A binder for this HD domain-containing protein from Blautia coccoides faces a mixed surface: it must cover leucine- and isoleucine-rich helices while accommodating the acidic side chains among them. All structures here are generated by modelling, and all effects on binding are predicted from them, not measured.

Target: MLEHYPELDAGKTLLMCLIHDIGEIYDGDISAALLSDSSQKYQGEHRAAERVFSLLPDRQKKSFMDLWQEYEDGRTPESRLVKALDKAETIIQHNIGKNPPNFDYAFNLQYGKPYFTEDALLEEIRSALDEETRRHIP

Starting minibinder: DDSDDDIDEFFDEAEKRFSQLPDDEDVDIAFDLLRKIADDSDDDEIVERIIHLIRKAFFMLSPFAFFEHLVRRRS

Predicted starting complex, target first:
């Protein structure tokens, strides 16, 4: 995957993949639909990430917090790639794994779609994933 | 006791797999941090979420040949 993006920082992208969900380790992935607004989910995840990274010296803590925030913001090429890969992983797991009865595969045809319009490779990956998703729909 | 050995085996294998990727000091620091939190935790849910987070990161980086194959097959 990263070989197709030689202009991206491979170490930064790898680190971002590793830490992007770190805000979920204490309380789990709380659905934004269960909270009164999405900022409560963000603030909880930010506090959890800060708790984890506070185990590091101040310089490293700031660097890791900045990178975690970069992922959340989704404005850099690295962060957009990691967000696309995260959505791809979710769709793949739904297509090959066990799901609740009457799982809504049609919802996945729209899920995270804007993240895959960045370049031709991501568009082709998403098209292949959606072809598999459609095979689950009567 | 056997579950502690399984967790150590998971982290040992994950560390070996990270060493096959481009060397990065910050990645090593992040991995060691996650392992320390898992080792220090008495909450099985926290440990399981850390393990899941690491597995997901490998999956996001590892399926390149699978994605490439799918794209080439459609071309």
């Amino acid at each position: 995957m990263l070989e197709h993006y030689p202009e991206l920082d491979a170490g930064k992208t790898l680190l971002m993949c590793l830490i992007h969900d770190i805000g979920e380790i204490y309380d789990g992935d709380i659905s934004a639909a269960l909270l009164s607004d999405s900022s409560q989910k963000y603030q909880g995840e930010h506090r959890a990430a800060e708790r984890v990274f506070s185990l590091l010296p101040d310089r490293q803590k700031k660097s890791f917090m900045d990178l975690w925030q970069e992922y959340e913001d989704g404005r850099t090429p690295e962060s957009r790639l990691v967000k696309a890969l995260d959505k791809a992983e979710t769709i793949i797991q739904h297509n090959i794994g066990k799901n609740p009865p009457n799982f809504d595969y049609a919802f996945n045809l729209q899920y995270g779609k804007p993240y895959f319009t960045e370049d031709a490779l991501l568009e082709e990956i998403r098209s292949a994933l959606d072809e598999e998703t459609r095979r689950h729909i009567p | 006791d056997d579950s502690d050995d399984d967790i150590d085996e998971f982290f040992d294998e994950a560390e070996k797999r990270f060493s096959q990727l481009p060397d990065d000091e910050d990645v090593d620091i992040a991995f060691d941090l996650l392992r320390k939190i898992a080792d220090d935790s008495d909450d099985d849910e926290i440990v399981e979420r850390i393990i899941h987070l690491i597995r997901k990161a490998f999956f996001m980086l590892s399926p390149f040949a699978f994605f490439e194959h799918l794209v080439r097959r459609r071309s």

The binder's second helix lies against hydrophobic target residues, while its third places Lys56 between the target's Asp21 and Asp86. Each trial makes replacements in the best binder so far, called the baseline.

Trial 1 makes D26M, L33F and V71L. In the second helix, Asp26 touches target Phe64, and Leu33 meets target Val52, Phe53, Leu55 and Leu56; Val71 has no steady partner. Predicted affinity is essentially unchanged, so the baseline stays. The new Phe33 trades target Phe53 for Ile22, perhaps an even exchange.

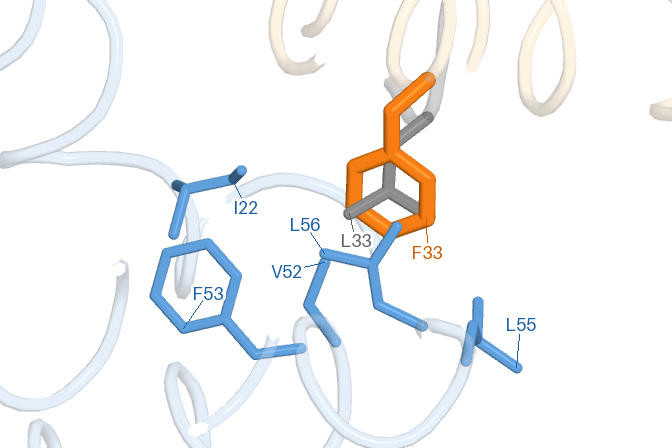
L33F beside target Ile22, Val52, Phe53, Leu55 and Leu56, with the old side chain gray, the new orange and target residues blue. Here and below, any dashes link polar atoms that lie close in one sampled model; the discussion ignores those that don't recur across predictions.

Trial 2 pairs F31L with P63V. Second-helix Phe31 grazes target Leu18, and third-helix Pro63 makes no lasting contact. Predicted affinity is higher, and this becomes the baseline. Leu31 settles against target Leu18, Val63 reaches target Ile92, and binder Phe64 gains target Tyr5 and Leu81. Better hydrophobic fit at either site could be responsible.

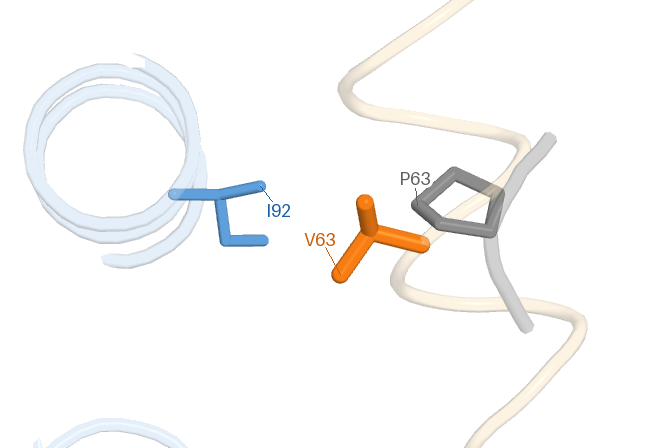
P63V beside target Ile92.

Trial 3 makes R49K, L53I and F67L in the third helix. Arg49 hydrogen-bonds to the backbone of target Ile25 and Tyr26, Leu53 touches target Leu18, Asp21 and Ile22, and Phe67 covers target Ile125 and Ala128. Predicted affinity is lower. Lys49 forms a salt bridge with target Asp27, which apparently cannot offset the lost backbone bonds and reduced packing.

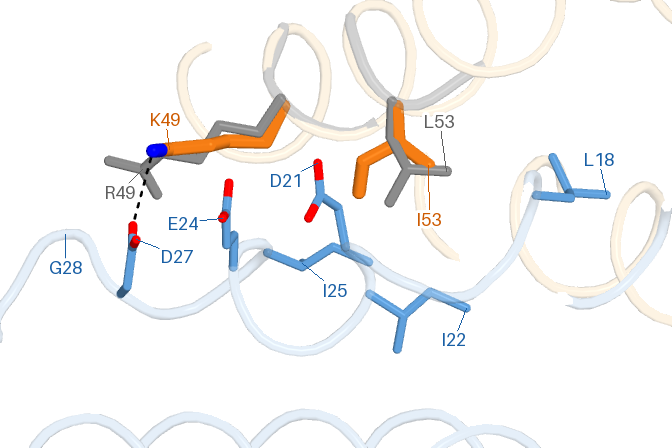
R49K and L53I near target Leu18, Asp21, Ile25 and Asp27.

Trial 4 combines L61Y and F64I. Third-helix Leu61 touches target Leu14 and Cys17, while binder Phe64 sits among target Leu2, Tyr5, Leu81, Leu85 and Leu121. Predicted affinity hardly moves. Ile64 keeps only target Leu2 and Leu85, but Tyr61 reaches the target's N-terminus, possibly compensating.

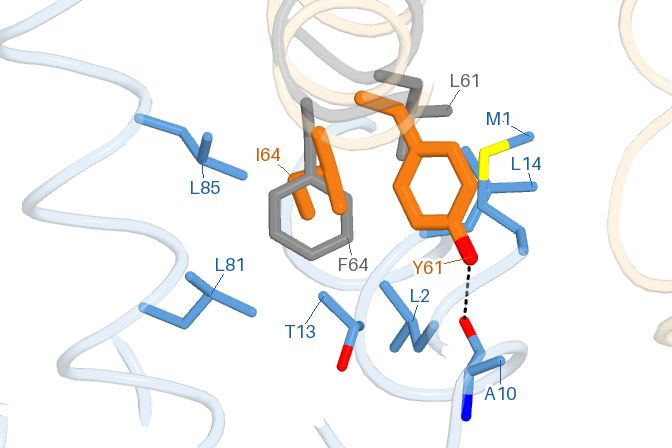
F64I and L61Y near target Met1, Leu2, Leu14 and Leu85.

Trial 5 makes I29L and F64M. Second-helix Ile29 touches the target's Leu56 and Phe64, and binder Phe64 occupies the patch just described. The result is similar predicted affinity. Met64 retains that patch apart from target Leu121, suggesting that a flexible nonpolar chain can stand in for the ring.

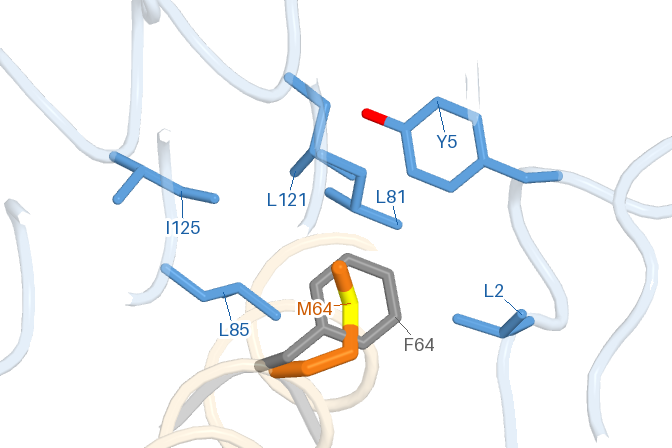
F64M among target Leu2, Tyr5, Leu81, Leu85 and Leu121.

Trial 6 introduces L31F and A57Q. Both old residues touch target Leu18, and third-helix Ala57 also meets target Cys17. Predicted affinity comes out lower. Phe31 only brushes that leucine, while Gln57 hydrogen-bonds to the target backbone. Binder Leu53 and Lys56 lose contacts, so glutamine may crowd its neighbours, though restoring Phe31 could also explain the loss.

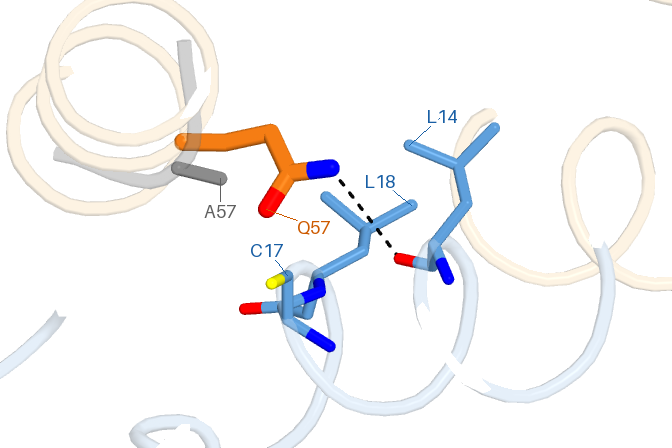
A57Q beside target Leu14, Cys17 and Leu18.

Trial 7 makes D23N, I37A and V71L. Loop residue Asp23 grazes target Gly11, second-helix Ile37 touches target Ile25, Val52 and Leu55, and Val71 now meets target Leu121 and Glu124. Predicted affinity holds steady. Ala37 has no lasting contact, which suggests that this packing is dispensable.

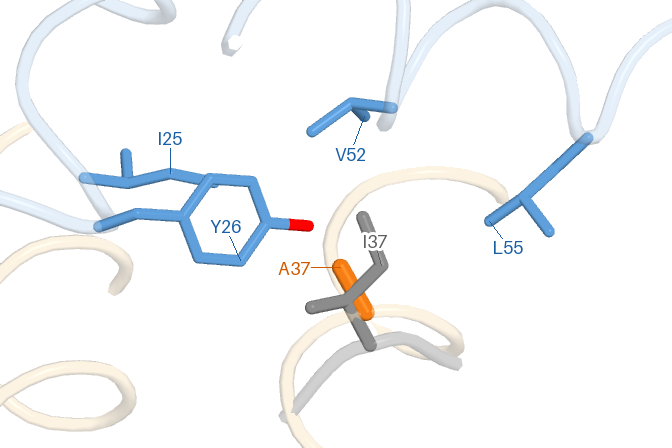
I37A near target Ile25, Val52 and Leu55.

Trial 8 combines L31K, R49L and V63E, at positions that meet target Leu18, the Ile25–Tyr26 backbone and Ile92, respectively. Predicted affinity is far lower. Lys31 loses contact, Leu49 cannot make arginine's hydrogen bonds, and Glu63 lies against target Leu85, Glu89 and Ile92. Charges on hydrophobic surface probably compound the lost bonds.

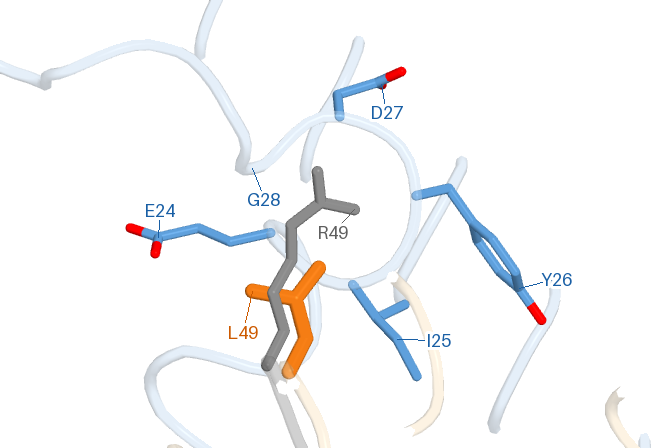
R49L beside target Ile25, Tyr26 and Gly28.

Trial 9 makes L34I, E68F and R72S. Leu34 touches target Ile22; late in the third helix, Glu68 hydrogen-bonds to the backbone of target Glu3 and His4, and Arg72 brushes that glutamate. The variant has lower predicted affinity. Phe68 rests on target His4, Tyr5 and Leu121, packing that may be worth less than the hydrogen bonds it displaces.

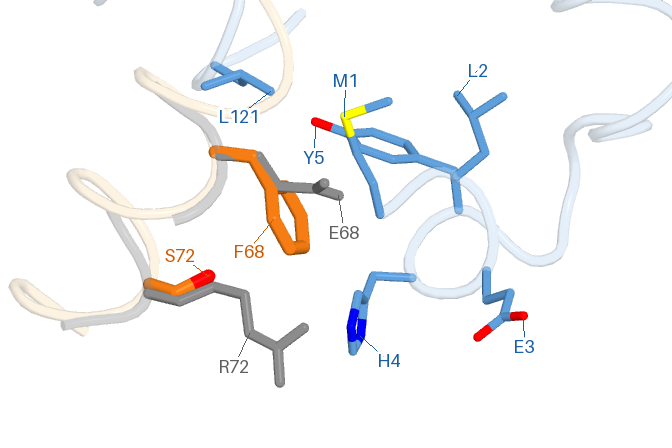
E68F and R72S near target Glu3, His4, Tyr5 and Leu121.

Trial 10 pairs F59T with H69A in the third helix. Phe59 lies on target Glu89 and Ile92, while His69 has no steady partner. Little changes in predicted affinity. Thr59 keeps only target Glu89, so the ring seems to contribute little.

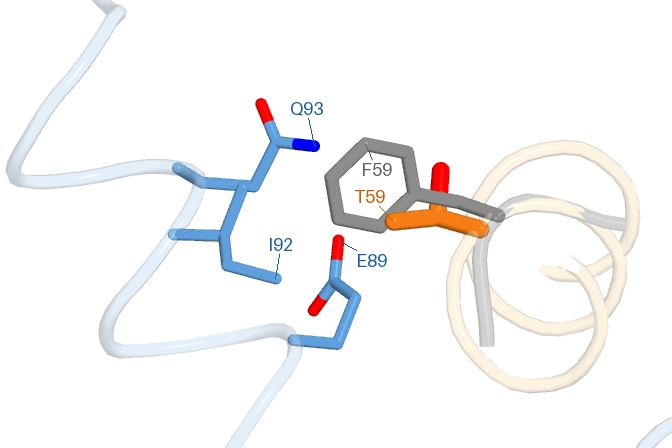
F59T beside target Glu89, Ile92 and Gln93.

Trial 11 makes I29K, L53E and F64Q, at residues resting on the target's patches around Leu56, Leu18 and Leu81, respectively. Predicted affinity is much lower, and the binder shifts position. Glu53 sits close to the like charge of target Asp21, and Gln64 leaves its patch. Repulsion and lost hydrophobic burial probably both contribute.

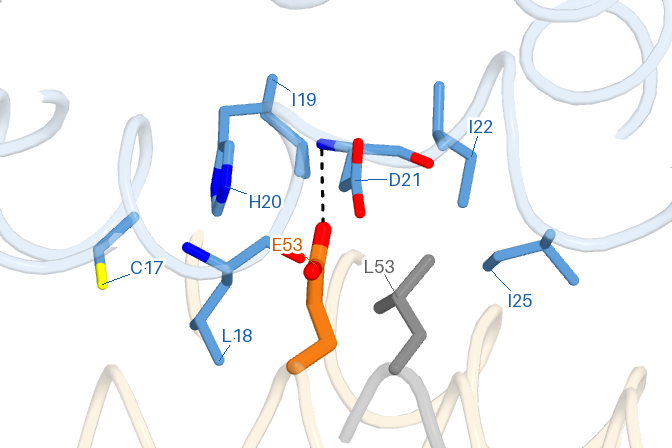
L53E near target Leu18, Asp21 and Ile22.

Trial 12 introduces D24F and M60W. Loop residue Asp24 has no steady contact, whereas third-helix Met60 lies among target Cys17, His20, Leu85, Asp86 and Glu89. Far lower predicted affinity follows. Phe24 finds no partner, and Trp60 exchanges target His20, Asp86 and Glu89 for Thr13 and Leu81. The rigid indole probably cannot fit where methionine does.

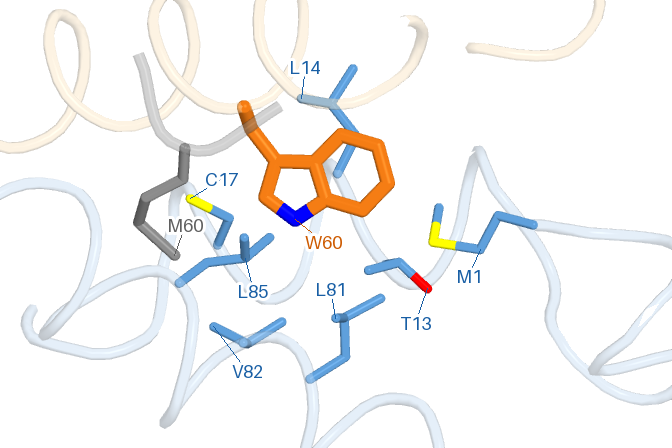
M60W among target Thr13, Cys17, Leu81 and Leu85.

Trial 13 makes D24L, V27W and L34F. Asp24 is unengaged; in the second helix, Val27 touches target Leu14 and Leu15, and Leu34 target Ile22. Predicted affinity is lower. Both new rings reach target Leu18, which binder Leu53 loses, and Trp27 abandons valine's partners. The extra bulk may disturb existing packing.

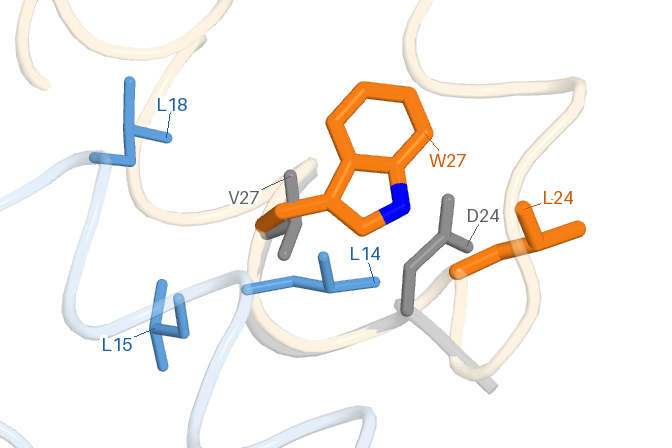
V27W and D24L near target Leu14, Leu15 and Leu18.

Trial 14 pairs L21I with V27I. First-helix Leu21 shares target Leu14 with Val27, which also touches target Leu15. The pair gives lower predicted affinity. Both isoleucines keep the same partners, so the contacts do not explain the loss.

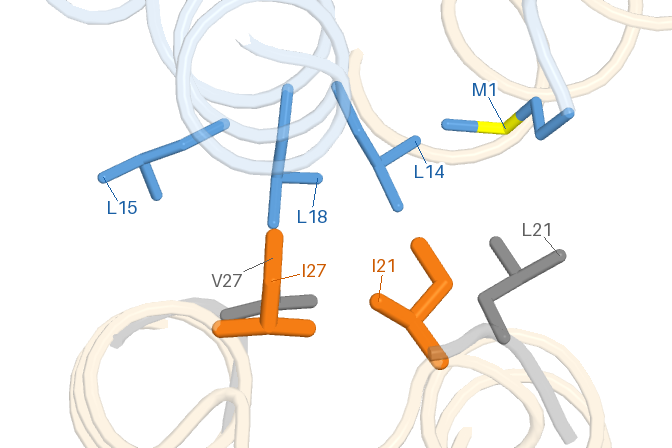
V27I and L21I near target Leu14 and Leu15.

Trial 15 makes L33I, I54L and R74F. Leu33 occupies the patch around target Val52; in the third helix, Ile54 grazes target Leu18 and Arg74 forms a salt bridge with target Glu124. Predicted affinity is lower. Ile33 keeps its partners and Leu54 engages target Leu18, but Phe74 has none. The lost bridge or isoleucine's branching may be responsible.

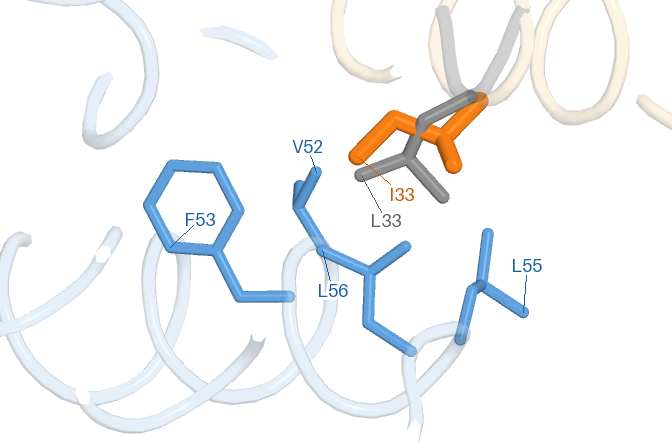
L33I among target Val52, Phe53, Leu55 and Leu56.

Trial 16 combines I37V, F59K and E68Y. Ile37 touches target Ile25, Val52 and Leu55, Phe59 target Glu89 and Ile92, and Glu68 the target's N-terminal backbone. Predicted affinity ends up lower. All three positions lose contacts. Since 37 and 59 have tolerated trimming, the loss of Glu68's hydrogen bonds is the likelier cause.

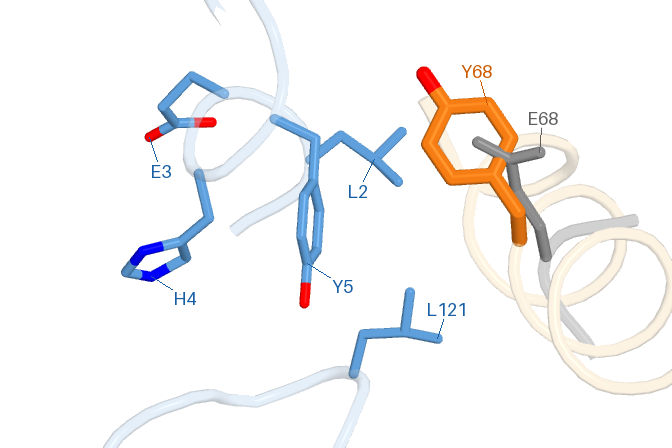
E68Y near target Leu2, Glu3, His4 and Leu121.

Trial 17 makes P22M in the loop after the first helix, H52K in the third helix and S75Q at the C-terminus. None of the old residues steadily touches the target. Predicted affinity is higher, and all three are carried forward. Only Met22 finds partners, target Ala10 and Gly11, making added nonpolar contact a plausible but unisolated cause. Nearby, binder Phe18 gains target Leu18, while binder Leu21 loses target Leu14.

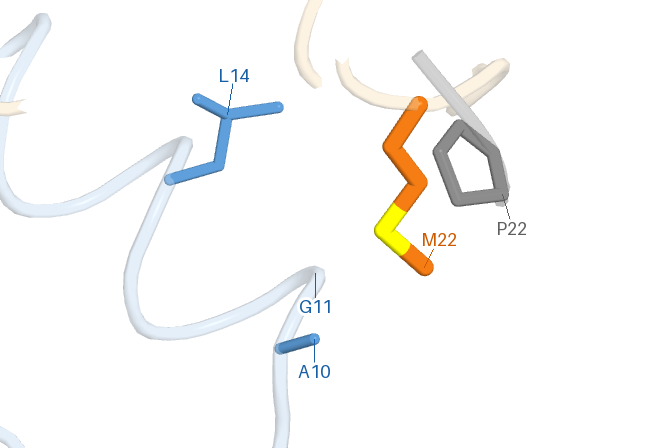
P22M beside target Ala10, Gly11 and Leu14.

Trial 18 pairs A30G with F67Y. Second-helix Ala30 skims target Leu15, Leu18, Ile19 and Phe64, and binder Phe67 covers target Ile125 and Ala128. Predicted affinity roughly matches the new baseline's. Tyr67 preserves the ring's contacts, and alanine probably had little packing to lose.

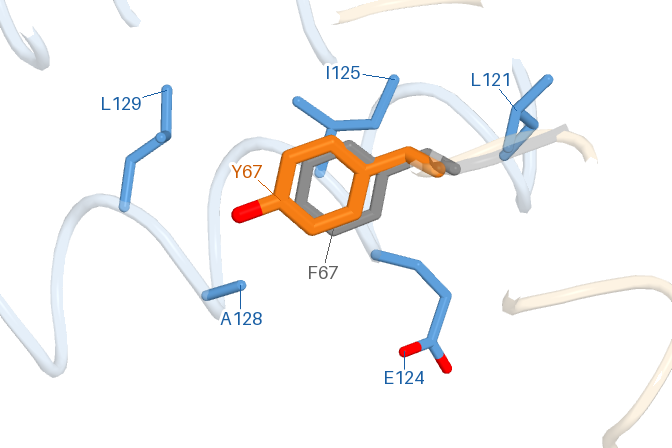
F67Y near target Ile125 and Ala128.

Trial 19 makes I37V and L61I. Ile37 touches target Ile25, Val52 and Leu55, and Leu61 target Leu14 and Cys17. With predicted affinity about the same, the baseline stays. Val37 keeps only target Val52, while Ile61 adds target Met1; both sites seem to tolerate modest reshaping.

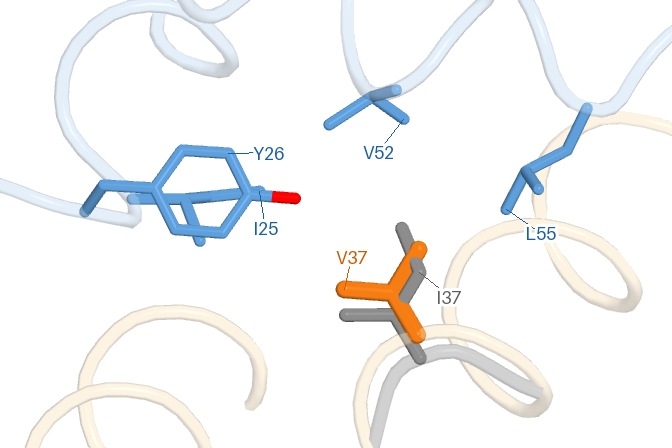
I37V near target Ile25, Val52 and Leu55.

The best design comes from trial 17 and carries P22M, F31L, H52K, P63V and S75Q. Its predicted affinity is far higher than the starting binder's, and its interface is modelled with confidence.

Final minibinder: DDSDDDIDEFFDEAEKRFSQLMDDEDVDIALDLLRKIADDSDDDEIVERIIKLIRKAFFMLSVFAFFEHLVRRRQ

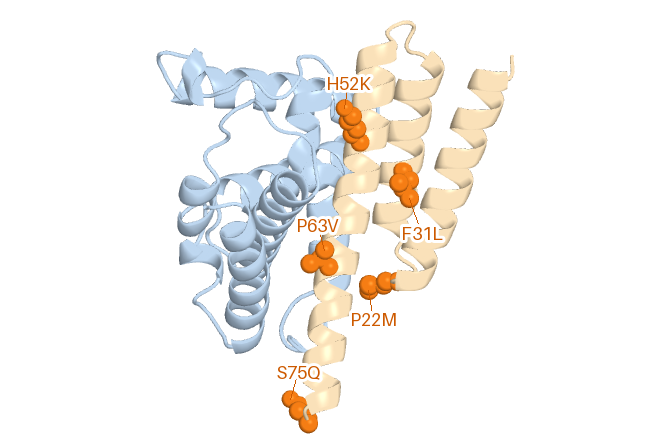
The final complex, with the target pale blue, the binder pale orange and side chains that differ from the start as orange spheres.

For this target, the predictions favor closely fitted nonpolar side chains: binder Val27, Leu31, Leu34, Leu53 and a small Ala57 along target Leu14 to Ile22, and binder Leu33 by target Val52. They also favor a flexible Met60, Val63 against target Ile92, a sizeable hydrophobic residue at binder position 64, and probably Met22 in the loop. Around these, the binder's polar residues need specific partners: Arg49 and Glu68 bond to the target backbone, while Lys56 and Arg74 pair with target carboxylates.

Because replacements came in groups, the role of each remains an inference. Binder positions 37, 59 and 61 appear forgiving. The predictions disfavor extra bulk at 27, 57 and 60, charges on the hydrophobic patches, an acid beside target Asp21, and giving up backbone hydrogen bonds for more nonpolar surface.